# Reading a minibinder interface on a frog MD-2-related protein

The surface this binder covers is a spread of beta strands and loops, with hydrophobic patches set among charged side chains. It belongs to an MD-2-related lipid-recognition domain-containing protein from Anura. The 63-residue binder meets it with two helices and long loops.

Target: MKNFVIFLIISQLLFPGEMKEWPTHTICKTEEVEAYYKSCDPMQDAGLSMDPCYRSLGKRLMAKIGVILRQDINLLYMNSRIGYNGVYLFHEEKTLCEKTAPKFSFCGKKKGEFVLYNHSVKIGGPSLPKGEYFINLELINENNYIIACVNFTVYSHPTV

Starting binder: LPEGMTKEEFLELLKEYGLAGPFDKPEEPESPNSPWAREMRRRIKRRHKEYPGKPLETKYDDD

Folding the sequences together gives this model.
Amino acid sequence: MKNFVIFLIISQLLFPGEMKEWPTHTICKTEEVEAYYKSCDPMQDAGLSMDPCYRSLGKRLMAKIGVILRQDINLLYMNSRIGYNGVYLFHEEKTLCEKTAPKFSFCGKKKGEFVLYNHSVKIGGPSLPKGEYFINLELINENNYIIACVNFTVYSHPTV
Amino acid sequence: LPEGMTKEEFLELLKEYGLAGPFDKPEEPESPNSPWAREMRRRIKRRHKEYPGKPLETKYDDD
Repeated sequence: MKNFVIFLIISQLLFPGEMKEWPTHTICKTEEVEAYYKSCDPMQDAGLSMDPCYRSLGKRLMAKIGVILRQDINLLYMNSRIGYNGVYLFHEEKTLCEKTAPKFSFCGKKKGEFVLYNHSVKIGGPSLPKGEYFINLELINENNYIIACVNFTVYSHPTV
Repeated sequence: LPEGMTKEEFLELLKEYGLAGPFDKPEEPESPNSPWAREMRRRIKRRHKEYPGKPLETKYDDD
């Protein structure tokens, strides 16, 4: 009995399980706006790079989001949900990659390739209402496989 | 909804800020071998080493 209990304790210490989520990353943190992202894909963290926001408040900035493909993307579908102050207000579904006339350079890329998307954002400013914004973006291929999943959180604190 | 704003007005504002309407416009392609792409892949690989996760197979050999 004593050795069995010791084995169980050691086993738990050696194999704590996968209790870590992907970390929350800071995109921008100023007095007027805070923005963060976190991958919701259990298999992969997402990469994001953006122009420095501290000198460009109220101006358009370029955000670059990248993932490494774990499967091919011959067909690609998007689901997007947007919440404000804890209430989901908008939901959008789009087909991003079709069999004909691909709209985006990433369509048709294969497992192991890197895909990058540039997205223009405007960080903060007096016209963006105070509050908490939540954006979920999920991309799924022809096999119903999650290609990318990212949660964005933006806090707007416009100055008086 | 923000006070004094319709749901449609709020959506248009969010699109202006880039918080809504992703992929609405064609993108300008960026090379997977650009300095930004290489650095982003390095960051992703480092995170996969630091966190319990799956091996990340890639066609890129970045340092």

All structures and effects here come from comparing computed models, not from measurement. Each design edits the reference, the best binder so far. Edited residues are the binder's, and the partners they touch are the target's.

## Design 1: p.Ala20Leu + p.Glu30Ala

Both sit in the central loop, where Ala20 grazes Ile82 and Glu30 touches Leu116 and salt-bridges Lys64. Does the pair raise, lower or preserve binding?

Prediction: It preserves it. Leu20 rests on Ile82 and Phe90, and Ala30 on Leu116 and Asn118. The added packing may offset the lost salt bridge.

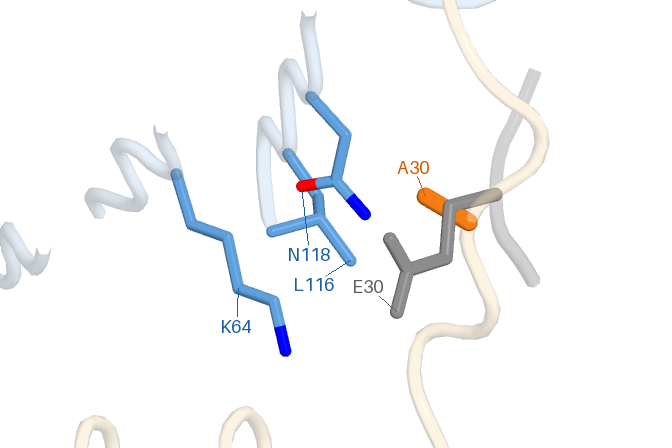
p.Glu30Ala beside Lys64, Leu116 and Asn118, with the old side chain gray, the new one orange and target residues blue. Only one of the repeated predictions is pictured each time, with dashes for its possible hydrogen bonds; a bond that most other predictions lack is treated as absent in the text.

## Design 2: p.Tyr17Phe + p.Glu50Gln

Tyr17, in helix 1, lies against Lys122 and Leu128 and hydrogen-bonds to the Gly124 and Leu128 backbone. Glu50 has no steady partner. How does binding change?

Prediction: It stays much as is. Phe17 keeps most of the packing without those two bonds, suggesting the hydroxyl is dispensable. Gln50 gains no partner.

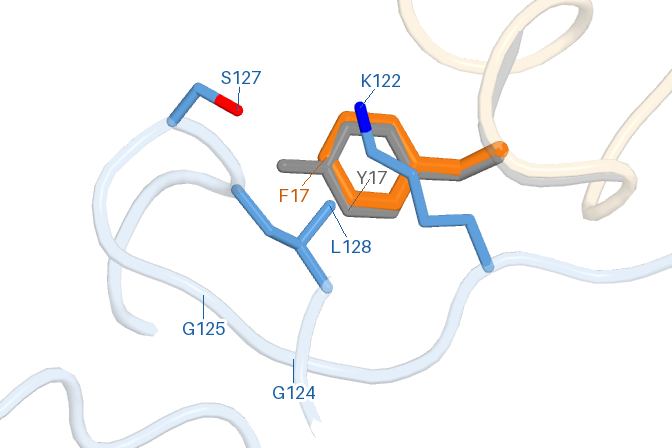
p.Tyr17Phe near Lys122, Gly124 and Leu128.

## Design 3: p.Leu1Ile + p.Phe10Ala + p.Leu13Phe + p.Glu30Val

Leu1 brushes Tyr84. In helix 1, Phe10 nestles among Tyr84, Leu89, Phe90, Pro129 and Tyr133, while Leu13 meets Ser127 and Pro129. Glu30 pairs with Lys64. Is this variant an improvement?

Prediction: No, it's a step backward. Ile1 meets Tyr84, Phe13 keeps Pro129 and Val30 loses the salt bridge. Ala10 reaches only Phe90, making the emptied hydrophobic patch the likeliest of four suspects.

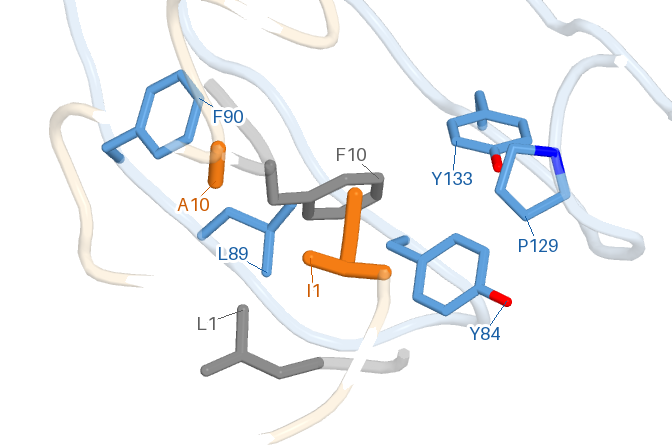
p.Phe10Ala and p.Leu1Ile near Tyr84, Phe90 and Tyr133.

## Design 4: p.Thr58Leu

Thr58, in the tail, touches Ile68 and hydrogen-bonds to the Gly112 backbone. Does leucine strengthen, weaken or preserve binding?

Prediction: It preserves it. Leu58 keeps Ile68 but cannot form that bond, which apparently matters little.

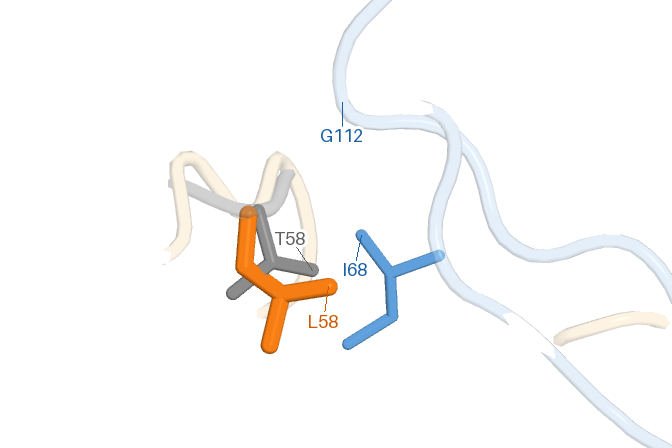
p.Thr58Leu beside Ile68 and Gly112.

## Design 5: p.Pro32Val

Pro32, in the loop before helix 2, has no steady contact. What does valine do to binding?

Prediction: It boosts it, and this becomes the reference. Val32 only skims Phe114 and Leu116, too little to explain the gain. Removing proline may let the loop settle, as binder Lys25 now bonds to Tyr117 and binder Glu28 reaches Met62.

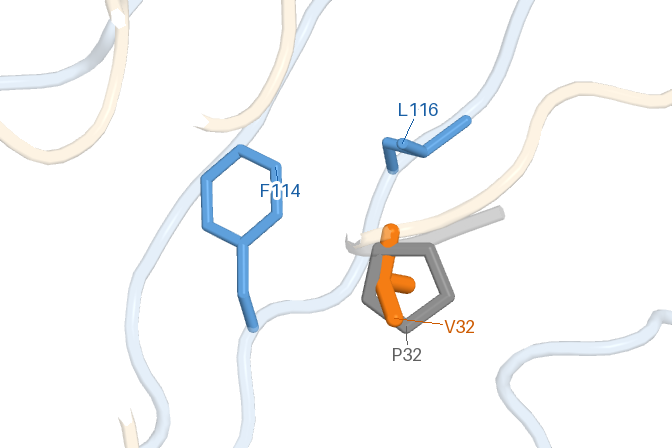
p.Pro32Val near Phe114 and Leu116.

## Design 6: p.Asp24Glu + p.Lys59Gly

In the central loop, Asp24 salt-bridges Lys94, close to the like-charged Glu92. In the tail, Lys59 touches Glu113 and pairs backbones with Gly112. Does this variant beat the reference?

Prediction: No, it's a long step backward. Glu24 exchanges the salt bridge for a backbone bond to Tyr117, and Gly59 nearly lets go. Either the longer acid or the more flexible tail could be responsible.

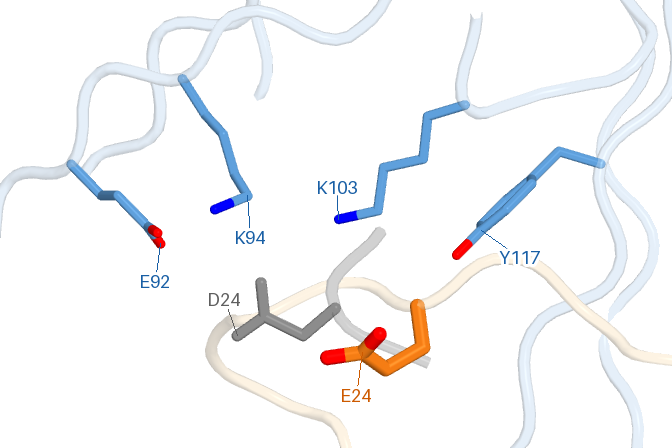
p.Asp24Glu with Glu92, Lys94 and Tyr117.

## Design 7: p.Lys7Arg + p.Glu16Thr

In helix 1, Lys7 lies on Phe90 and bonds to the Leu89 backbone, while Glu16 grazes Lys122. Does binding rise, fall or hold?

Prediction: It holds. Arg7 repeats lysine's contacts and Thr16 stays peripheral, so little seems to change.

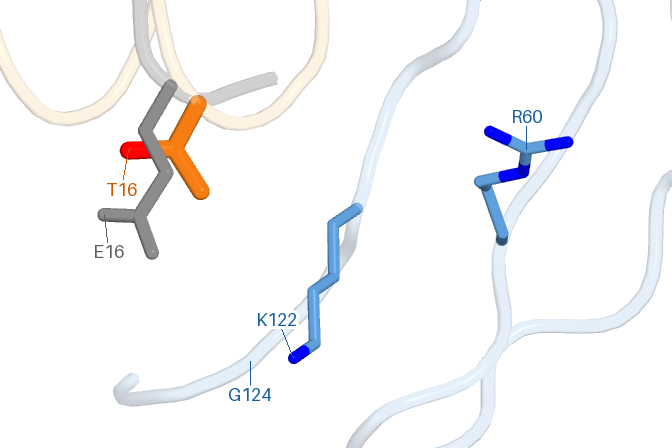
p.Glu16Thr near Arg60, Lys122 and Gly124.

## Design 8: p.Lys7Arg + p.Leu11Tyr + p.Tyr17His + p.His48Ala

Lys7 and Leu11 rest on Phe90, and Tyr17 on Ile123, Ser127 and Leu128. His48, in helix 2, meets Trp22 and Gln44. How does binding respond?

Prediction: It strengthens, and all four edits enter the reference. Tyr11 keeps Phe90 and hydrogen-bonds to Glu92, while His17 bonds to Tyr54 and the Pro126 backbone. Arg7 changes little, and Ala48 mostly withdraws. Rings that both pack and bond plausibly help, though no edit is isolated.

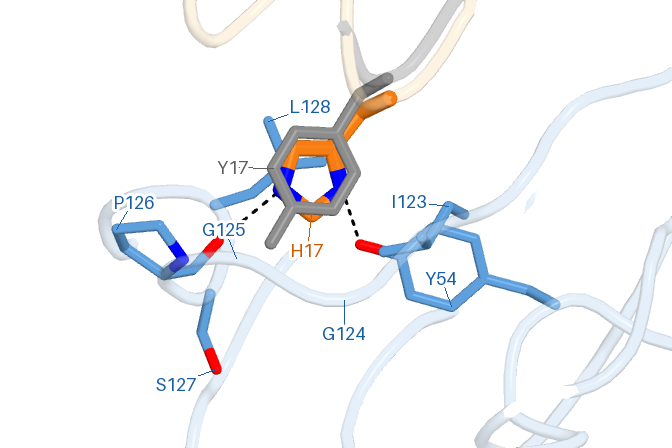
p.Tyr17His with Tyr54, Pro126 and Leu128.

## Design 9: p.Leu13Val

Leu13, in helix 1, lies against Pro126 and Pro129. Is valine an improvement?

Prediction: No, it's on par. The shorter Val13 merely brushes them, so this packing probably contributes little.

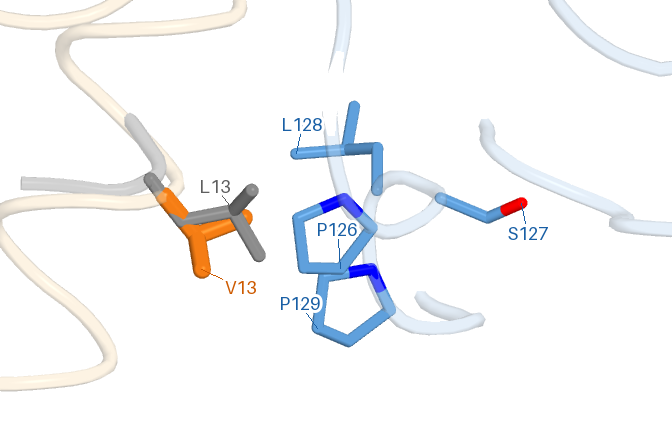
p.Leu13Val near Pro126 and Pro129.

## Design 10: p.Arg47Trp

Arg47, in helix 2, touches Trp22 and salt-bridges Asp45. Does tryptophan raise, lower or preserve binding?

Prediction: It preserves it. Trp47 lies on Trp22 and Pro23, while binder Arg43 takes over the Asp45 salt bridge, perhaps compensating.

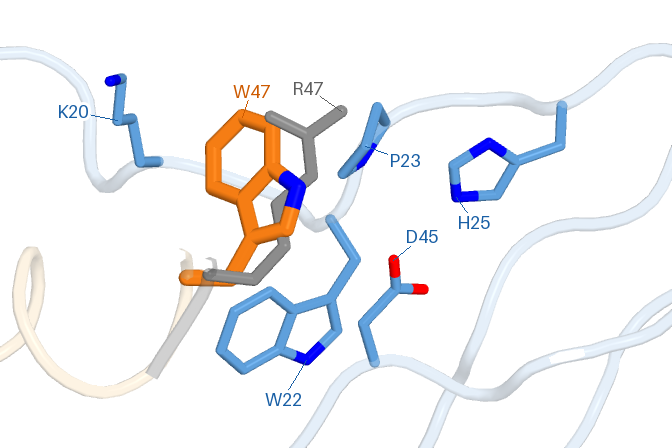
p.Arg47Trp with Trp22, Pro23 and Asp45.

## Design 11: p.Trp36Glu + p.Leu56Gln

Trp36, in helix 2, covers Gly47, Leu48, Ser49, Lys64, Ile65 and Phe114. Leu56, in the tail, touches Ile68 and Arg70. What happens to binding?

Prediction: It erodes. Glu36 retains a bond to Ser49 and salt-bridges Lys64, while Gln56 only grazes Met43. A charge pair apparently cannot replace the packing lost at the two sites.

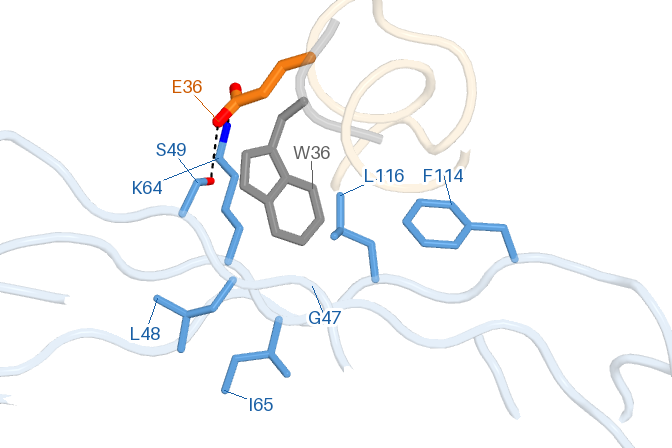
p.Trp36Glu with Ser49, Lys64 and Phe114.

## Design 12: p.Glu16Asp + p.Ser31Lys + p.Arg41Glu + p.Arg43Leu

Glu16 skims the stretch around Lys122, and Ser31 skims Leu116. In helix 2, Arg41 lies on Ile68 and Phe114, and Arg43 hydrogen-bonds to His25, Tyr37 and the Ala46 backbone. Is this variant better?

Prediction: No, it's far worse. Asp16 gains a backbone bond to Gly124, Lys31 and Glu41 keep their partners, and Leu43 loses all steady contact. The broken hydrogen bonds are a likely cause, though charge reversal at binder position 41 may contribute.

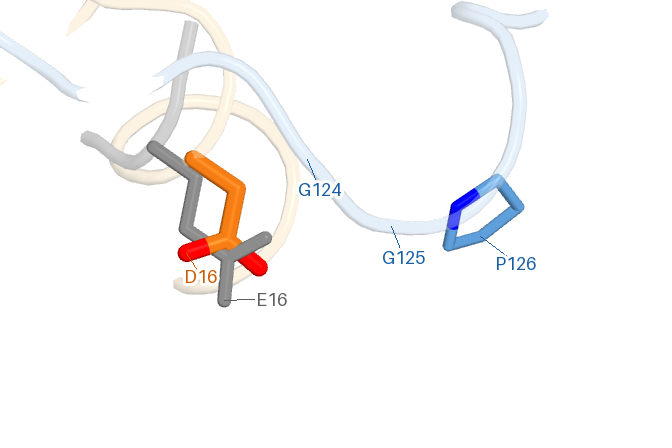
p.Glu16Asp near Gly124, Gly125 and Pro126.

## Design 13: p.Glu27Pro + p.Ile44Glu

Glu27, in the central loop, rests on Phe104 and Tyr117 and hydrogen-bonds to Ser105. Ile44, in helix 2, meets Gln44 and Ile68. Does binding rise, fall or hold?

Prediction: It falls sharply, and the binder shifts position. Pro27 only brushes His91 and Glu92, and Glu44 has no steady partner. Proline cannot reproduce glutamate's bonds, and a charge probably suits Ile68 poorly.

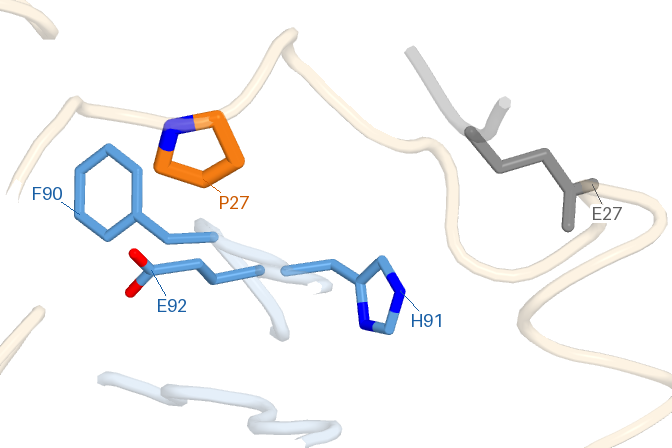
p.Glu27Pro near Phe90, His91 and Glu92, with the old binder laid onto the new pose.

## Design 14: p.Pro29Arg

Pro29, in the central loop, grazes Asn118. How does arginine change binding?

Prediction: It leaves binding as is. Arg29 is equally remote, so its charge seems to find no use.

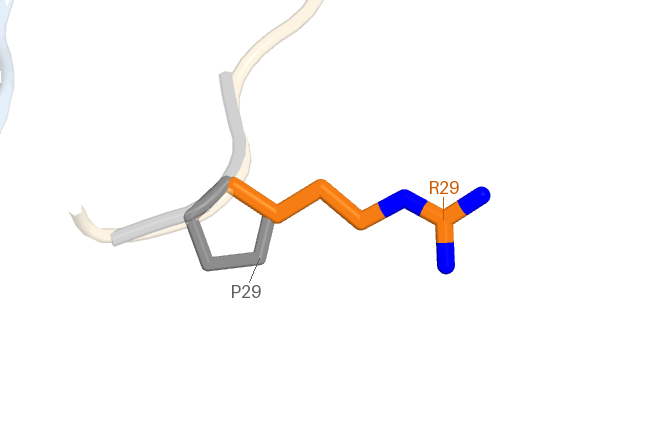
p.Pro29Arg, with no target residue close enough to draw.

## Design 15: p.Arg7Lys + p.Tyr11Ile + p.Ala20Leu + p.Lys25Glu

Arg7 and Tyr11 rest on Phe90, bonding to Leu89 and Glu92 respectively. Ala20 brushes Ile82 and Glu92, while Lys25 touches His119 and bonds through its backbone to Tyr117. Does this variant improve on the reference?

Prediction: No, it's a step backward. Lys7 and Ile11 keep Phe90 but lose both bonds, Leu20 stays marginal, and Glu25 turns to Phe104 and Ser105. Losing the Glu92 bond may matter, which would fit design 8.

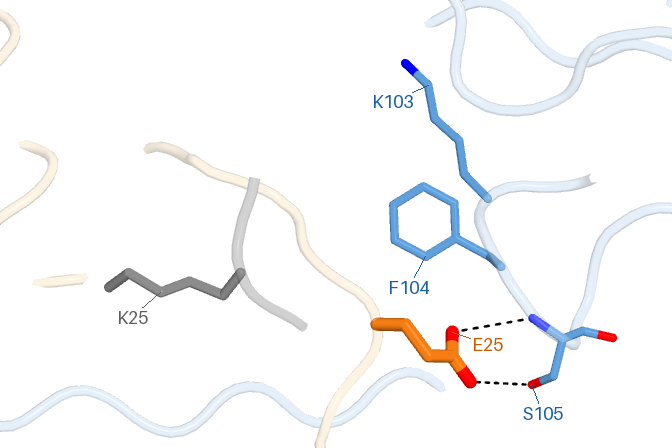
p.Lys25Glu near Lys103, Phe104 and Ser105, with the old binder laid onto the new pose.

## Design 16: p.Leu19Ile + p.Phe23Ala

In the central loop, Leu19 meets Leu128, Tyr133 and Ile135. Phe23 sits among Met78, Leu96, Phe104, Phe106, Tyr117, Leu137 and Leu139. Does the pair raise, lower or preserve binding?

Prediction: It lowers it. Ile19 loses Tyr133, and Ala23 hardly reaches the pocket's walls. The vacated hydrophobic space is probably the larger cost.

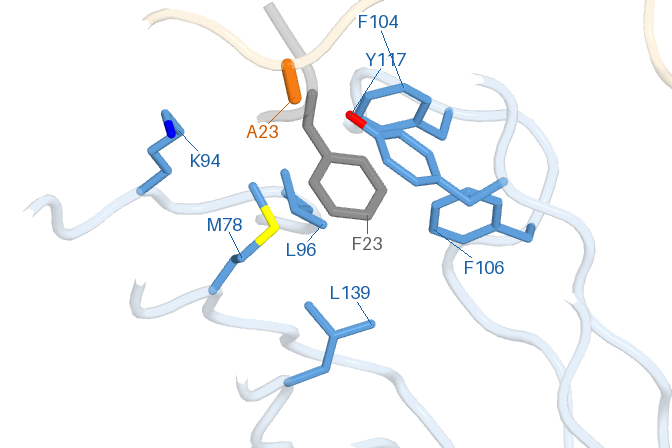
p.Phe23Ala among Met78, Leu96, Phe104 and Tyr117.

## Design 17: p.Phe10Tyr + p.Arg41Leu

Phe10 occupies the patch around Tyr84 and Phe90, and Arg41 lies on Ile68 and Phe114. What do these edits do to binding?

Prediction: They erode it severely. Tyr10 bonds to Tyr133 but loses Tyr84 and Phe90, perhaps displaced by its hydroxyl. Leu41 keeps its partners, yet both designs that remove Arg41 fare far worse, so its charge may matter too.

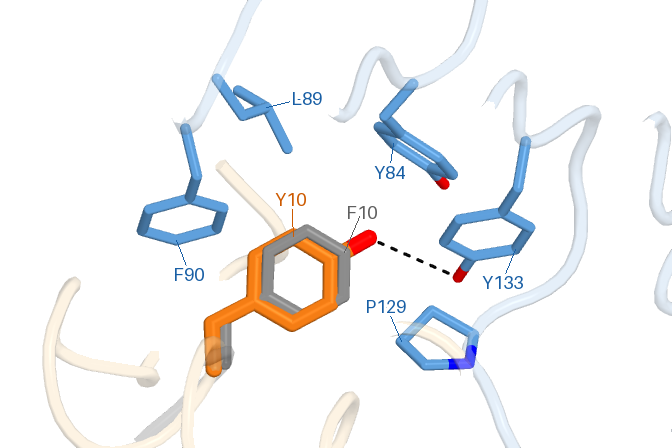
p.Phe10Tyr with Tyr84, Phe90 and Tyr133.

## Design 18: p.Pro22Ile + p.Pro52Phe

Pro22, in the central loop, touches Met78 and Leu137 and bonds through its backbone to Lys94. Pro52, in helix 2, has no steady partner. Is this variant an improvement?

Prediction: Yes, and it becomes the reference. Ile22 gives up that packing and makes a backbone bond to Tyr117, while binder Phe23 takes over Lys94. Phe52 settles on Trp22 and Met43. Either the rearranged loop or the new aromatic contact could explain the gain.

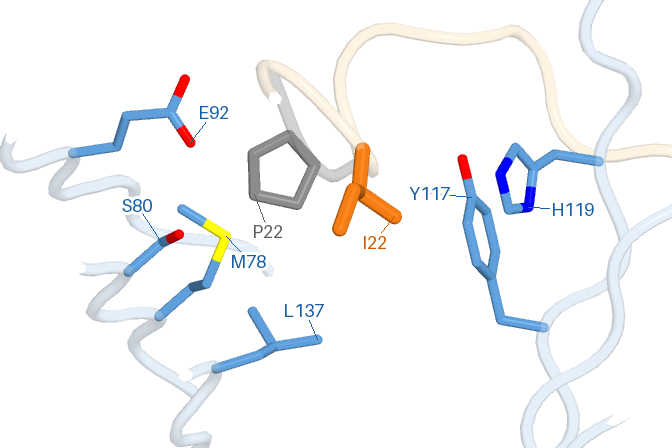
p.Pro22Ile with Met78, Tyr117 and Leu137.

## What this target wants

The best binder is design 18, which also carries the edits of designs 5 and 8. It is predicted to bind far better than the start, with a confidently modelled interface.

Final binder: LPEGMTREEFYELLKEHGLAGIFDKPEEPESVNSPWAREMRRRIKRRAKEYFGKPLETKYDDD

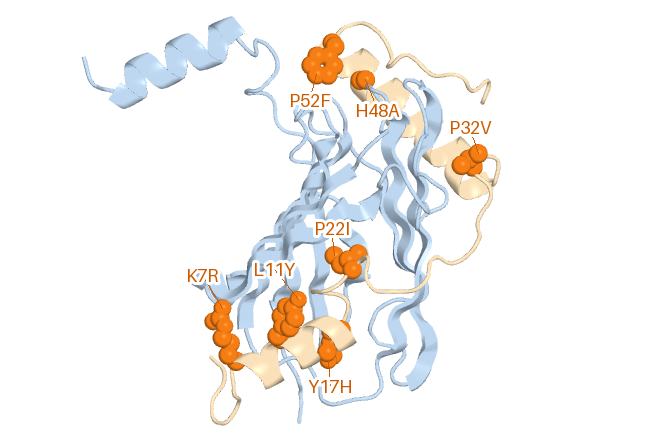
The final complex, with the target pale blue, the binder pale orange and side chains that differ from the start as orange spheres.

The predictions favor three aromatic binder anchors: Phe10 at the Tyr84 and Phe90 patch, Phe23 in the deep hydrophobic pocket, and Trp36 across the strands bearing Ser49 and Lys64. Around them, they favor polar matches: binder Asp24 with Lys94, Glu27 with Ser105, and Arg43 with Tyr37 and Asp45. Binder Arg41, Ile44 and Lys59 also look worth keeping. Binder Val32 helps on its own, while Tyr11, His17, Ile22 and Phe52 arrive in favorable combinations.

Binder positions 13, 29, 47 and 58 tolerate the replacements tried. The predictions disfavor shrinking the anchors, adding a hydroxyl at position 10, replacing hydrophobic contacts with acids, and stripping the loop and tail of their bonds, although each warning rests on combined edits.